Substitutions in a minibinder against a bacterial FMN reductase-like protein

The target is a bacterial NADPH-dependent FMN reductase-like domain-containing protein: MKVLAFAASNSGNSINKRLVTHASEVLIRDILPEATVEMLDIHDYEMPIYSPEREAEGGVPDLARKFYAKIGDSDALLISYAEHNGHYTAAWKNIFDWLSRINKEVFQGKPMVILSASPGKGGGASVMAAAKTSAGFFGADLKGSLSVGRFGETFDKEQGQLIAPDLVSGLSEALGGLKTG

The starting design is a minibinder of 75 residues: QNIEDLTAPQQFDTIFFFAKEGARQGKSLDEAEAAFIKENPEFYALFPEEVAKAFQSMKKAFADDPGFTFGDDDQ

Here is the predicted structure of the unmutated complex.
Amino acid sequence: MKVLAFAASNSGNSINKRLVTHASEVLIRDILPEATVEMLDIHDYEMPIYSPEREAEGGVPDLARKFYAKIGDSDALLISYAEHNGHYTAAWKNIFDWLSRINKEVFQGKPMVILSASPGKGGGASVMAAAKTSAGFFGADLKGSLSVGRFGETFDKEQGQLIAPDLVSGLSEALGGLKTG
Amino acid sequence: QNIEDLTAPQQFDTIFFFAKEGARQGKSLDEAEAAFIKENPEFYALFPEEVAKAFQSMKKAFADDPGFTFGDDDQ
Repeated sequence: MKVLAFAASNSGNSINKRLVTHASEVLIRDILPEATVEMLDIHDYEMPIYSPEREAEGGVPDLARKFYAKIGDSDALLISYAEHNGHYTAAWKNIFDWLSRINKEVFQGKPMVILSASPGKGGGASVMAAAKTSAGFFGADLKGSLSVGRFGETFDKEQGQLIAPDLVSGLSEALGGLKTG
Repeated sequence: QNIEDLTAPQQFDTIFFFAKEGARQGKSLDEAEAAFIKENPEFYALFPEEVAKAFQSMKKAFADDPGFTFGDDDQ
């Protein structure tokens, strides 16, 4: 099983990149030892801000088609969403808007686990709600989710792992949704 | 903007905010779906499968997580 994993943020120091990296390690260690994880950096997928005029003039960017193919070539998705101003980051929203022009089934029927993290108590509750409610509409088979609040206290940056017991269990539970037998 | 020109994300957002407001008023998702179809006949005529799929997607999110909310108003 090939899992495509990324933080939905283009920041190299994103707490969601730390979370998705740790989640990938837990997935291989405890859930699916035979799986492989391909980690994407969405910073590598910068493209013009979507507009109907840009689409009409130049069509869909090559990088959006490459991202779409990465999804299609995977067996499952593991995404950690950053929340900016109660929504997706601009970097992810732009990629997503372009991907939806290729196919509204952006996630192409793939099993998906979604995570979110923030420094605040909510752990990205608003972006998680957006991602969860829309998952099926855009072609994802949502299998699990976890929001990680108070990231500075619940995640140990030195060890690169969750330390709050309820979140450790919650992560394993969410990732367990990717077990197909 | 003409309804027929809405992108898939715009279609979903239209339906989502209608359902969120319905929930604020105490409607179930089944009640909100019926109300959406009744109140938005032109939208529904253009995107009947998308309306069904959006409500199905939202219903699944609530069914899978007893504590799930529309991600209110953390503002």

The site is mostly helical and centres on target Thr133, Phe137 and Phe138, with Lys104 and Lys132 supplying positive charge nearby. The binder meets it with helix 1 (Ala8, Pro9, Phe12, Phe16), helix 4 (Glu50, Lys53, Ala54, Ser57, Met58, Ala61) and the loop that follows (Asp65, Phe68).

All structures and changes in binding described here are predicted, not measured. Each mutant is made from, and ranked against, the baseline, meaning the best design so far. Substitutions are always in the binder.

Mutant 1. Pro9Val replaces a helix 1 proline that rests against target Phe96, Ser100 and Phe138. It ranks about level with the baseline and is not kept. Valine holds only the Phe138 contact, while binder Ser57 loses its hydrogen bond to the target Phe137 backbone and binder Asp65 its salt bridge to target Lys132. A compact, branched hydrocarbon seems an adequate substitute for the ring, despite these losses.

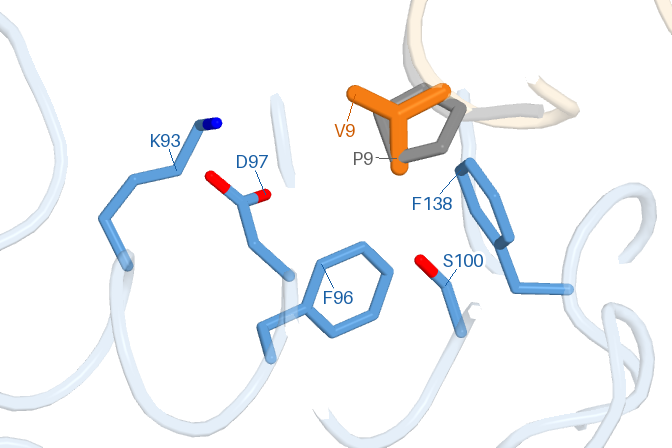
Pro9Val, with the old side chain in gray, the new one in orange, and target residues including Phe96, Ser100 and Phe138 in blue. These views use one predicted model apiece and draw its polar contacts as dashes; the description keeps to bonds found in a majority of the models.

Mutant 2. Ala61Trp puts a large ring on helix 4, where alanine touches target Lys132 and Thr133. The mutant ranks far lower. No reliable bound arrangement emerges, probably because the helix lies too close to the target here to admit an indole.

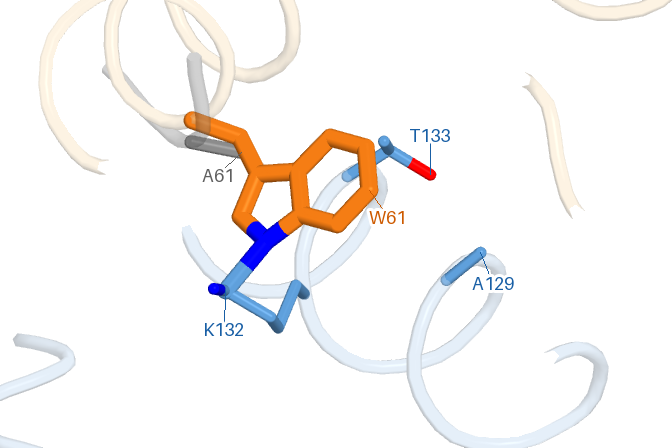
Ala61Trp beside target Ala129, Lys132 and Thr133.

Mutant 3. Ala52Lys changes a helix 4 residue with no lasting target contact. It ranks far below the baseline, and the binder's placement becomes uncertain. The contacts do not explain this, though a long, charged side chain might disturb the binder's own fold.

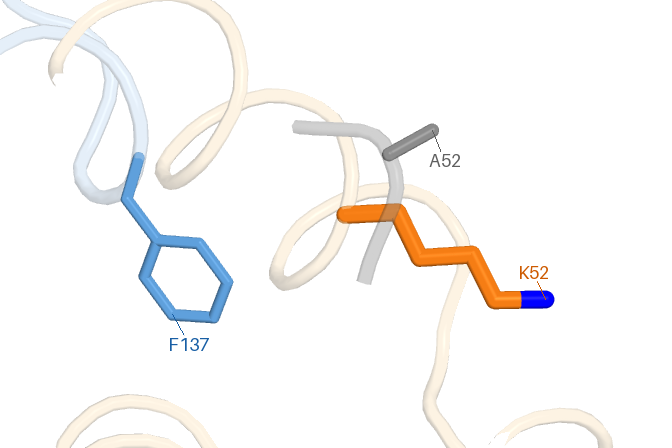
Ala52Lys overlaid on the baseline pose, with target Phe137.

Mutant 4. Phe70Tyr adds a hydroxyl to a loop residue that only grazes target Ala129. The ranking is essentially unchanged, and the baseline stays. Tyrosine grazes the same residue, which suggests that the hydroxyl neither finds a partner nor gets in the way.

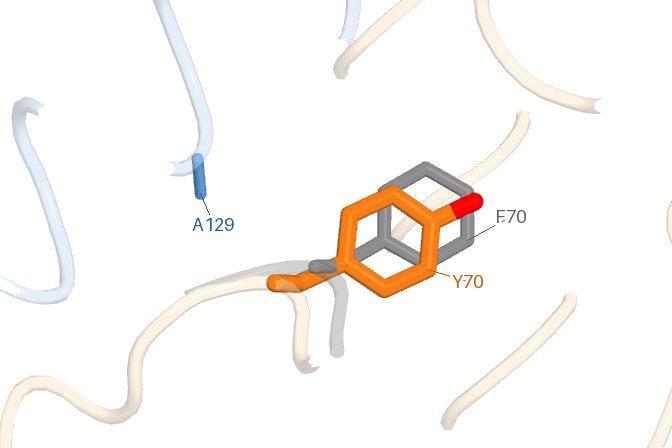
Phe70Tyr near target Ala129.

Mutant 5. Phe12Ile replaces the helix 1 ring that nestles among target Thr133, Ser134, Phe137 and Phe138. This one ranks far lower, with no dependable model of the complex. Isoleucine is hydrophobic too, so the likely requirement is the reach and flat face of phenylalanine beside the two target rings.

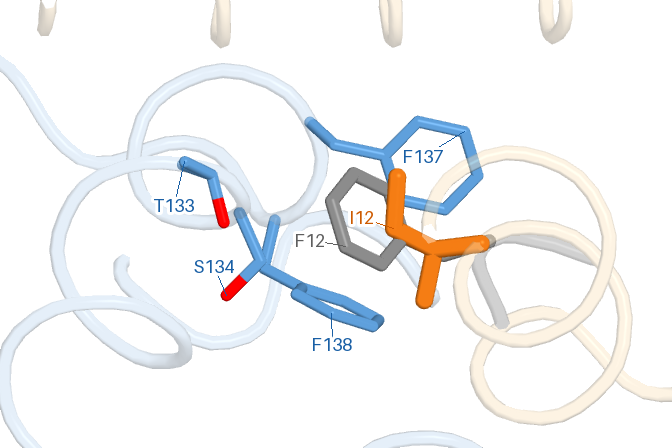
Phe12Ile among target Thr133, Ser134, Phe137 and Phe138.

Mutant 6. Pro9Tyr, Phe12Met and Lys60Gln come together. On helix 1, Pro9 touches target Phe96, Ser100 and Phe138, and Phe12 lies against target Thr133, Ser134, Phe137 and Phe138; on helix 4, Lys60 brushes target Leu142. The combination ranks far lower and cannot be placed with confidence. Losing the Phe12 ring is a plausible cause, given mutant 5, but the three effects cannot be separated.

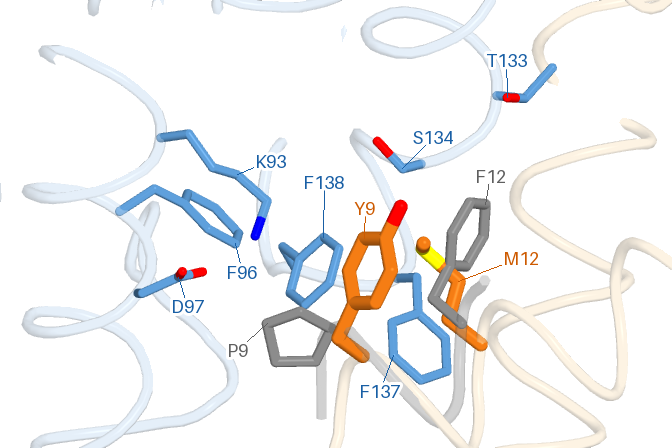
Phe12Met and Pro9Tyr with target residues including Phe96, Thr133, Phe137 and Phe138.

Mutant 7. Ala8Gln lengthens a helix 1 side chain that touches target Lys104. The result ranks lower. Glutamine still reaches only Lys104, so it may bring the cost of confining a flexible, polar group without a new interaction in return.

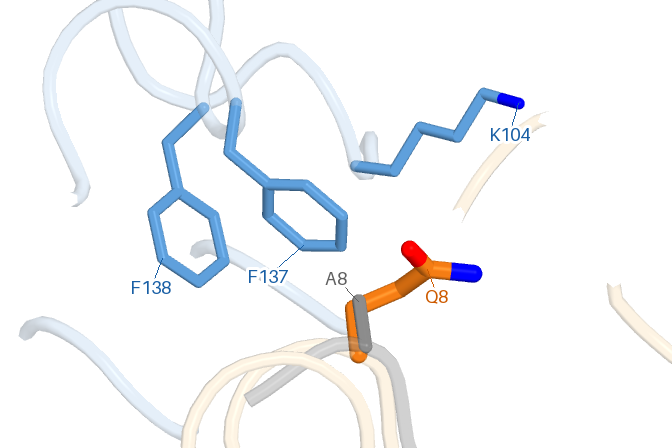
Ala8Gln with target Lys104, Phe137 and Phe138.

Mutant 8. Pro9Ala leaves a methyl group where the helix 1 proline meets target Phe96, Ser100 and Phe138. It ranks far lower. Alanine makes only glancing contact with Phe138. Since valine is tolerated, the position seems to need enough nonpolar bulk to press on that target ring, more than it needs proline itself.

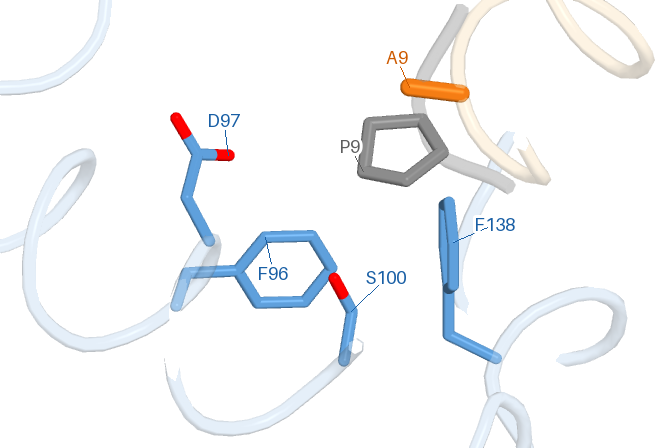
Pro9Ala facing target Phe96, Asp97, Ser100 and Phe138.

Mutant 9. Met58Arg introduces a charge on helix 4, where methionine lies against target Thr133. The mutant ranks far below the baseline and has no well-defined position on the target. Arginine probably forces a strongly hydrated group into a sheltered part of the interface with no acid to pair with.

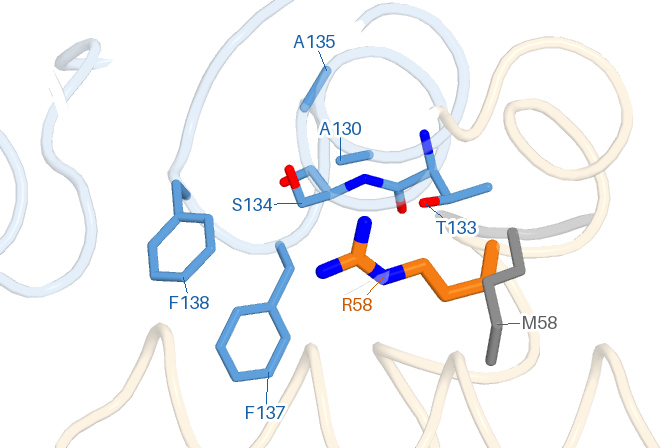
Met58Arg overlaid on the baseline pose, with target residues including Thr133, Ser134 and Phe137.

Mutant 10. Phe70Arg exchanges the loop ring that skims target Ala129 for a charged chain. It ranks lower. Arginine finds no stable partner on the target, and binder Phe68 loses contact with target Lys132. As tyrosine is accepted here, an aromatic residue may help by keeping the loop in shape.

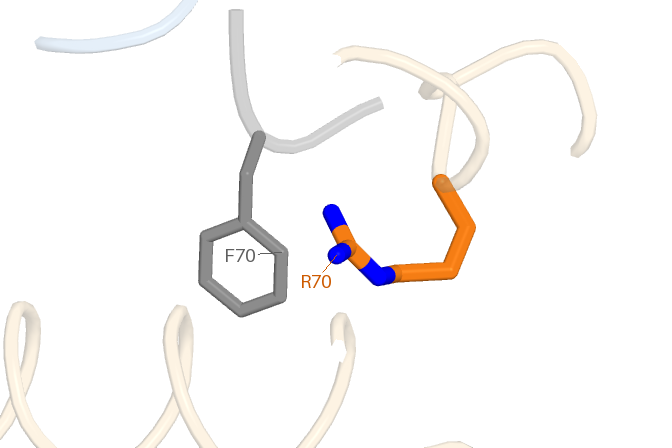
Phe70Arg, with the baseline binder overlaid on the mutant's pose.

Mutant 11. Phe16Gln, Glu50Ala and Pro66Gly are combined. Phe16 on helix 1 touches target Thr133, Glu50 on helix 4 forms a salt bridge with target Lys104 and leans on Phe137, and Pro66 in the loop has no regular target contact. Together they rank far lower, and the bound geometry is uncertain. Lost nonpolar packing, a lost charge pair and a looser loop could each contribute.

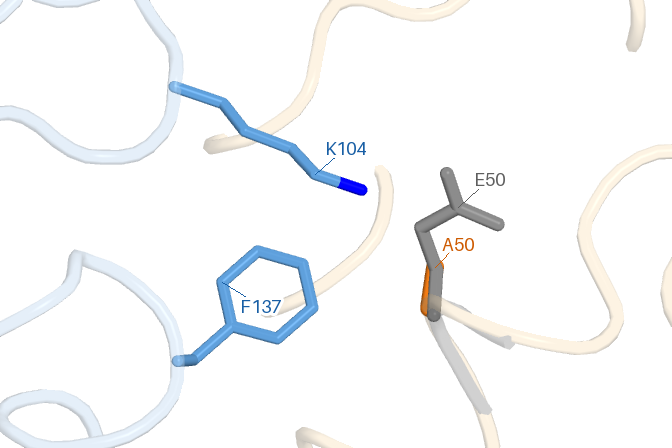
Glu50Ala overlaid on the baseline pose, with target Lys104 and Phe137.

Mutant 12. Thr7Gln alters the loop residue just before helix 1, which lightly touches target Tyr50 and Arg101. The mutant ranks far lower, without a trustworthy placement. Such faint contacts hardly account for this. Threonine often caps the start of a helix, and losing that role is one possible reason.

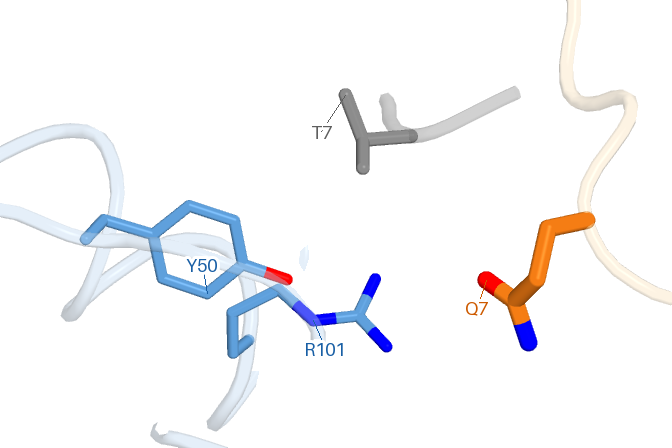
Thr7Gln overlaid on the baseline pose, with target Tyr50 and Arg101.

Mutant 13. Gln11Ser and Phe16Arg on helix 1 accompany Lys53His on helix 4. Gln11 brushes target Phe137, Phe16 rests on target Thr133, and Lys53 lies along target Phe137 while pairing with target Glu105. The set ranks far lower and yields no convincing complex. Like mutant 11, it makes position 16 polar, which may strip nonpolar cover from Thr133, but neither mutant isolates that change.

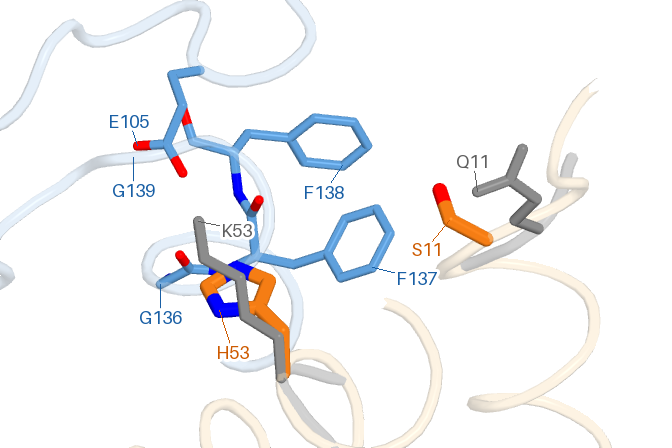
Lys53His and Gln11Ser overlaid on the baseline pose, with target residues including Glu105 and Phe137.

Mutant 14. Glu50Asp shortens the helix 4 acid that pairs with target Lys104 and touches target Phe137. It ranks higher and becomes the baseline. Aspartate keeps both interactions, so the contacts alone do not explain the gain. A shorter chain may give up less freedom in forming the same salt bridge.

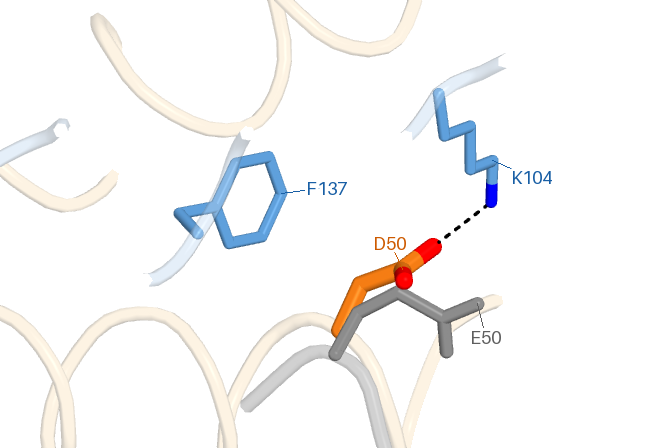
Glu50Asp beside target Lys104 and Phe137.

Mutant 15. Ala8Tyr, Leu46Ile and Asp74Asn are added to the Asp50 baseline. Ala8 on helix 1 touches target Lys104, whereas Leu46 on helix 3 and Asp74 in the tail have no persistent target contact. The mutant ranks far higher, and all three substitutions are carried forward. Tyr8 spreads across target Ser100, Lys104, Phe137 and Phe138, while Ile46 and Asn74 stay off the interface. New hydrogen bonds join binder Thr7 to target Asp97 and binder Asp13 to target His87. Meanwhile binder Lys53 loses its salt bridge to target Glu105, and binder Ser57 its hydrogen bond and packing with target Gly136. The tyrosine is the likeliest contributor, extending the aromatic cluster as glutamine does not, but it is not tested alone.

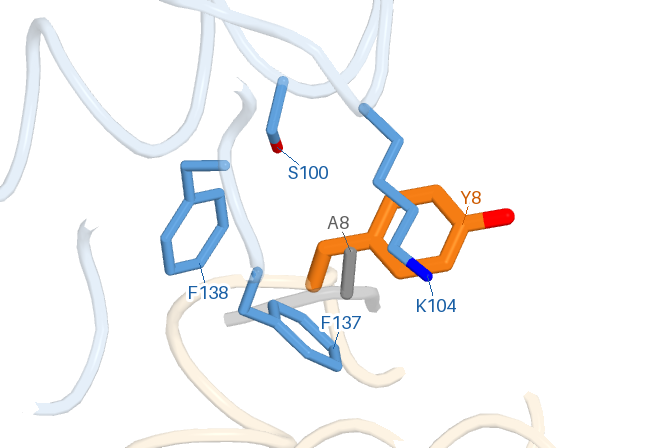
Ala8Tyr with target Ser100, Lys104, Phe137 and Phe138.

Mutant 16. Ser28Thr adds a methyl group to a loop residue with no sustained target contact. It ranks about even with the baseline and is set aside. Threonine also stays clear of the target. Binder Ser57 gains a hydrogen bond to the target Gly136 backbone and contact with target Phe137, shifts that apparently matter little.

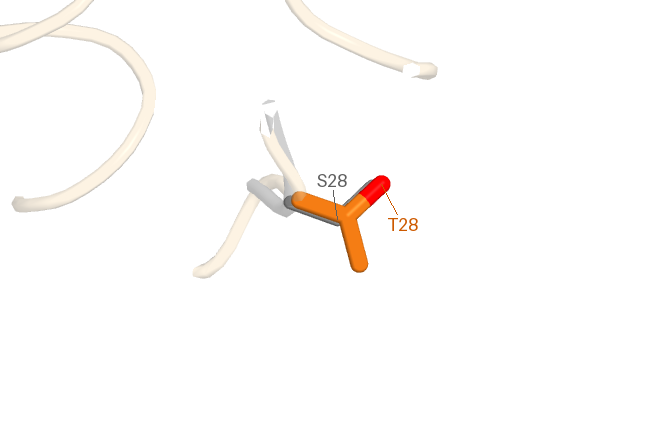
Ser28Thr, with no target residue close enough to show.

Mutant 17. Phe68Leu puts a smaller hydrophobic residue in the loop, where the ring contacts target Ala129, Lys132 and Thr133. It ranks higher and is kept. Leucine touches only Lys132, but binder Phe62 now meets target Thr133 and binder Ser57 settles against target Phe137; a hydrogen bond from binder Lys20 to target Ser126 disappears. The smaller side chain may let helix 4 seat more snugly.

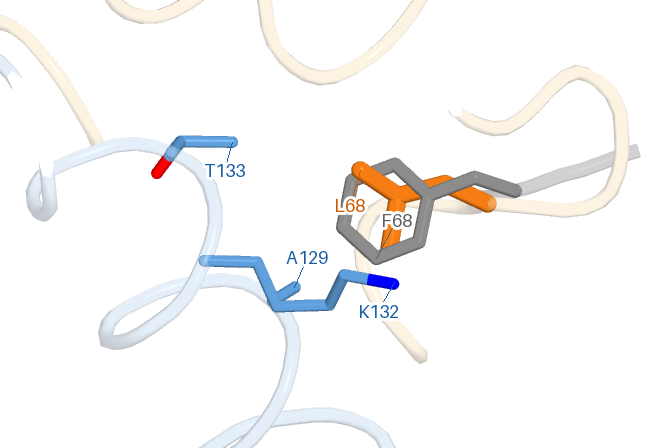
Phe68Leu beside target Ala129, Lys132 and Thr133.

The best design is mutant 17, which carries Ala8Tyr, Leu46Ile, Glu50Asp, Phe68Leu and Asp74Asn. It ranks far higher than the start, and its interface is predicted with confidence.

Its sequence is: QNIEDLTYPQQFDTIFFFAKEGARQGKSLDEAEAAFIKENPEFYAIFPEDVAKAFQSMKKAFADDPGLTFGDDNQ

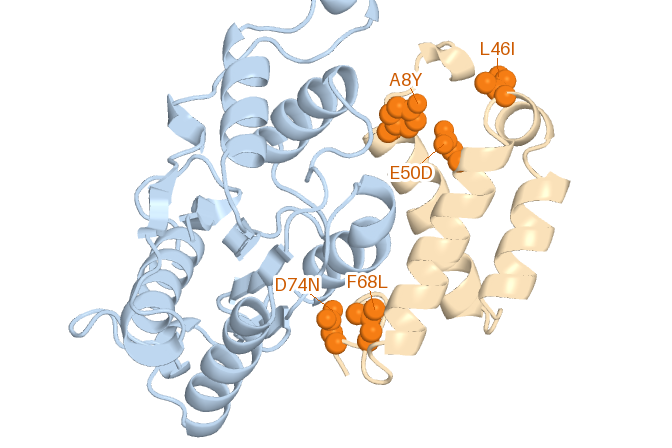
The whole final complex, with the target in pale blue, the binder in pale orange and the side chains that differ from the start as orange spheres.

Against this target, the predictions favor a closely fitted nonpolar cluster around target Phe137 and Phe138. Binder helix 1 supplies it with phenylalanine at 12, a compact proline or valine at 9 and, judging from a combined mutant, tyrosine at 8. Target Thr133 is covered by binder Phe12, Phe16, Met58, Ala61 and Phe62, where 58 appears to need a nonpolar chain and 61 a small one. In the binder's adjoining loop, leucine is preferred to phenylalanine at 68, and an aromatic ring to arginine at 70.

Around that core, the modelled interface sets acids against the target's lysines: binder Asp50 with Lys104, where aspartate ranks above glutamate, binder Asp13 with Lys93 and binder Asp65 with Lys132. Hydrogen bonds run from binder Thr7 and Gln10 to target Asp97, and from binder Ser57 to the backbone of target Thr133 and Phe137, although most of these polar positions are not tested individually.

In the binder, the predictions disfavor shrinking position 9 to alanine, removing the ring at 12, crowding 61, and placing arginine at 58 or glutamine at 8. They also argue for keeping Thr7 and Ala52, where a substitution sharply reduces predicted binding even though the starting residue has little or no contact with the target.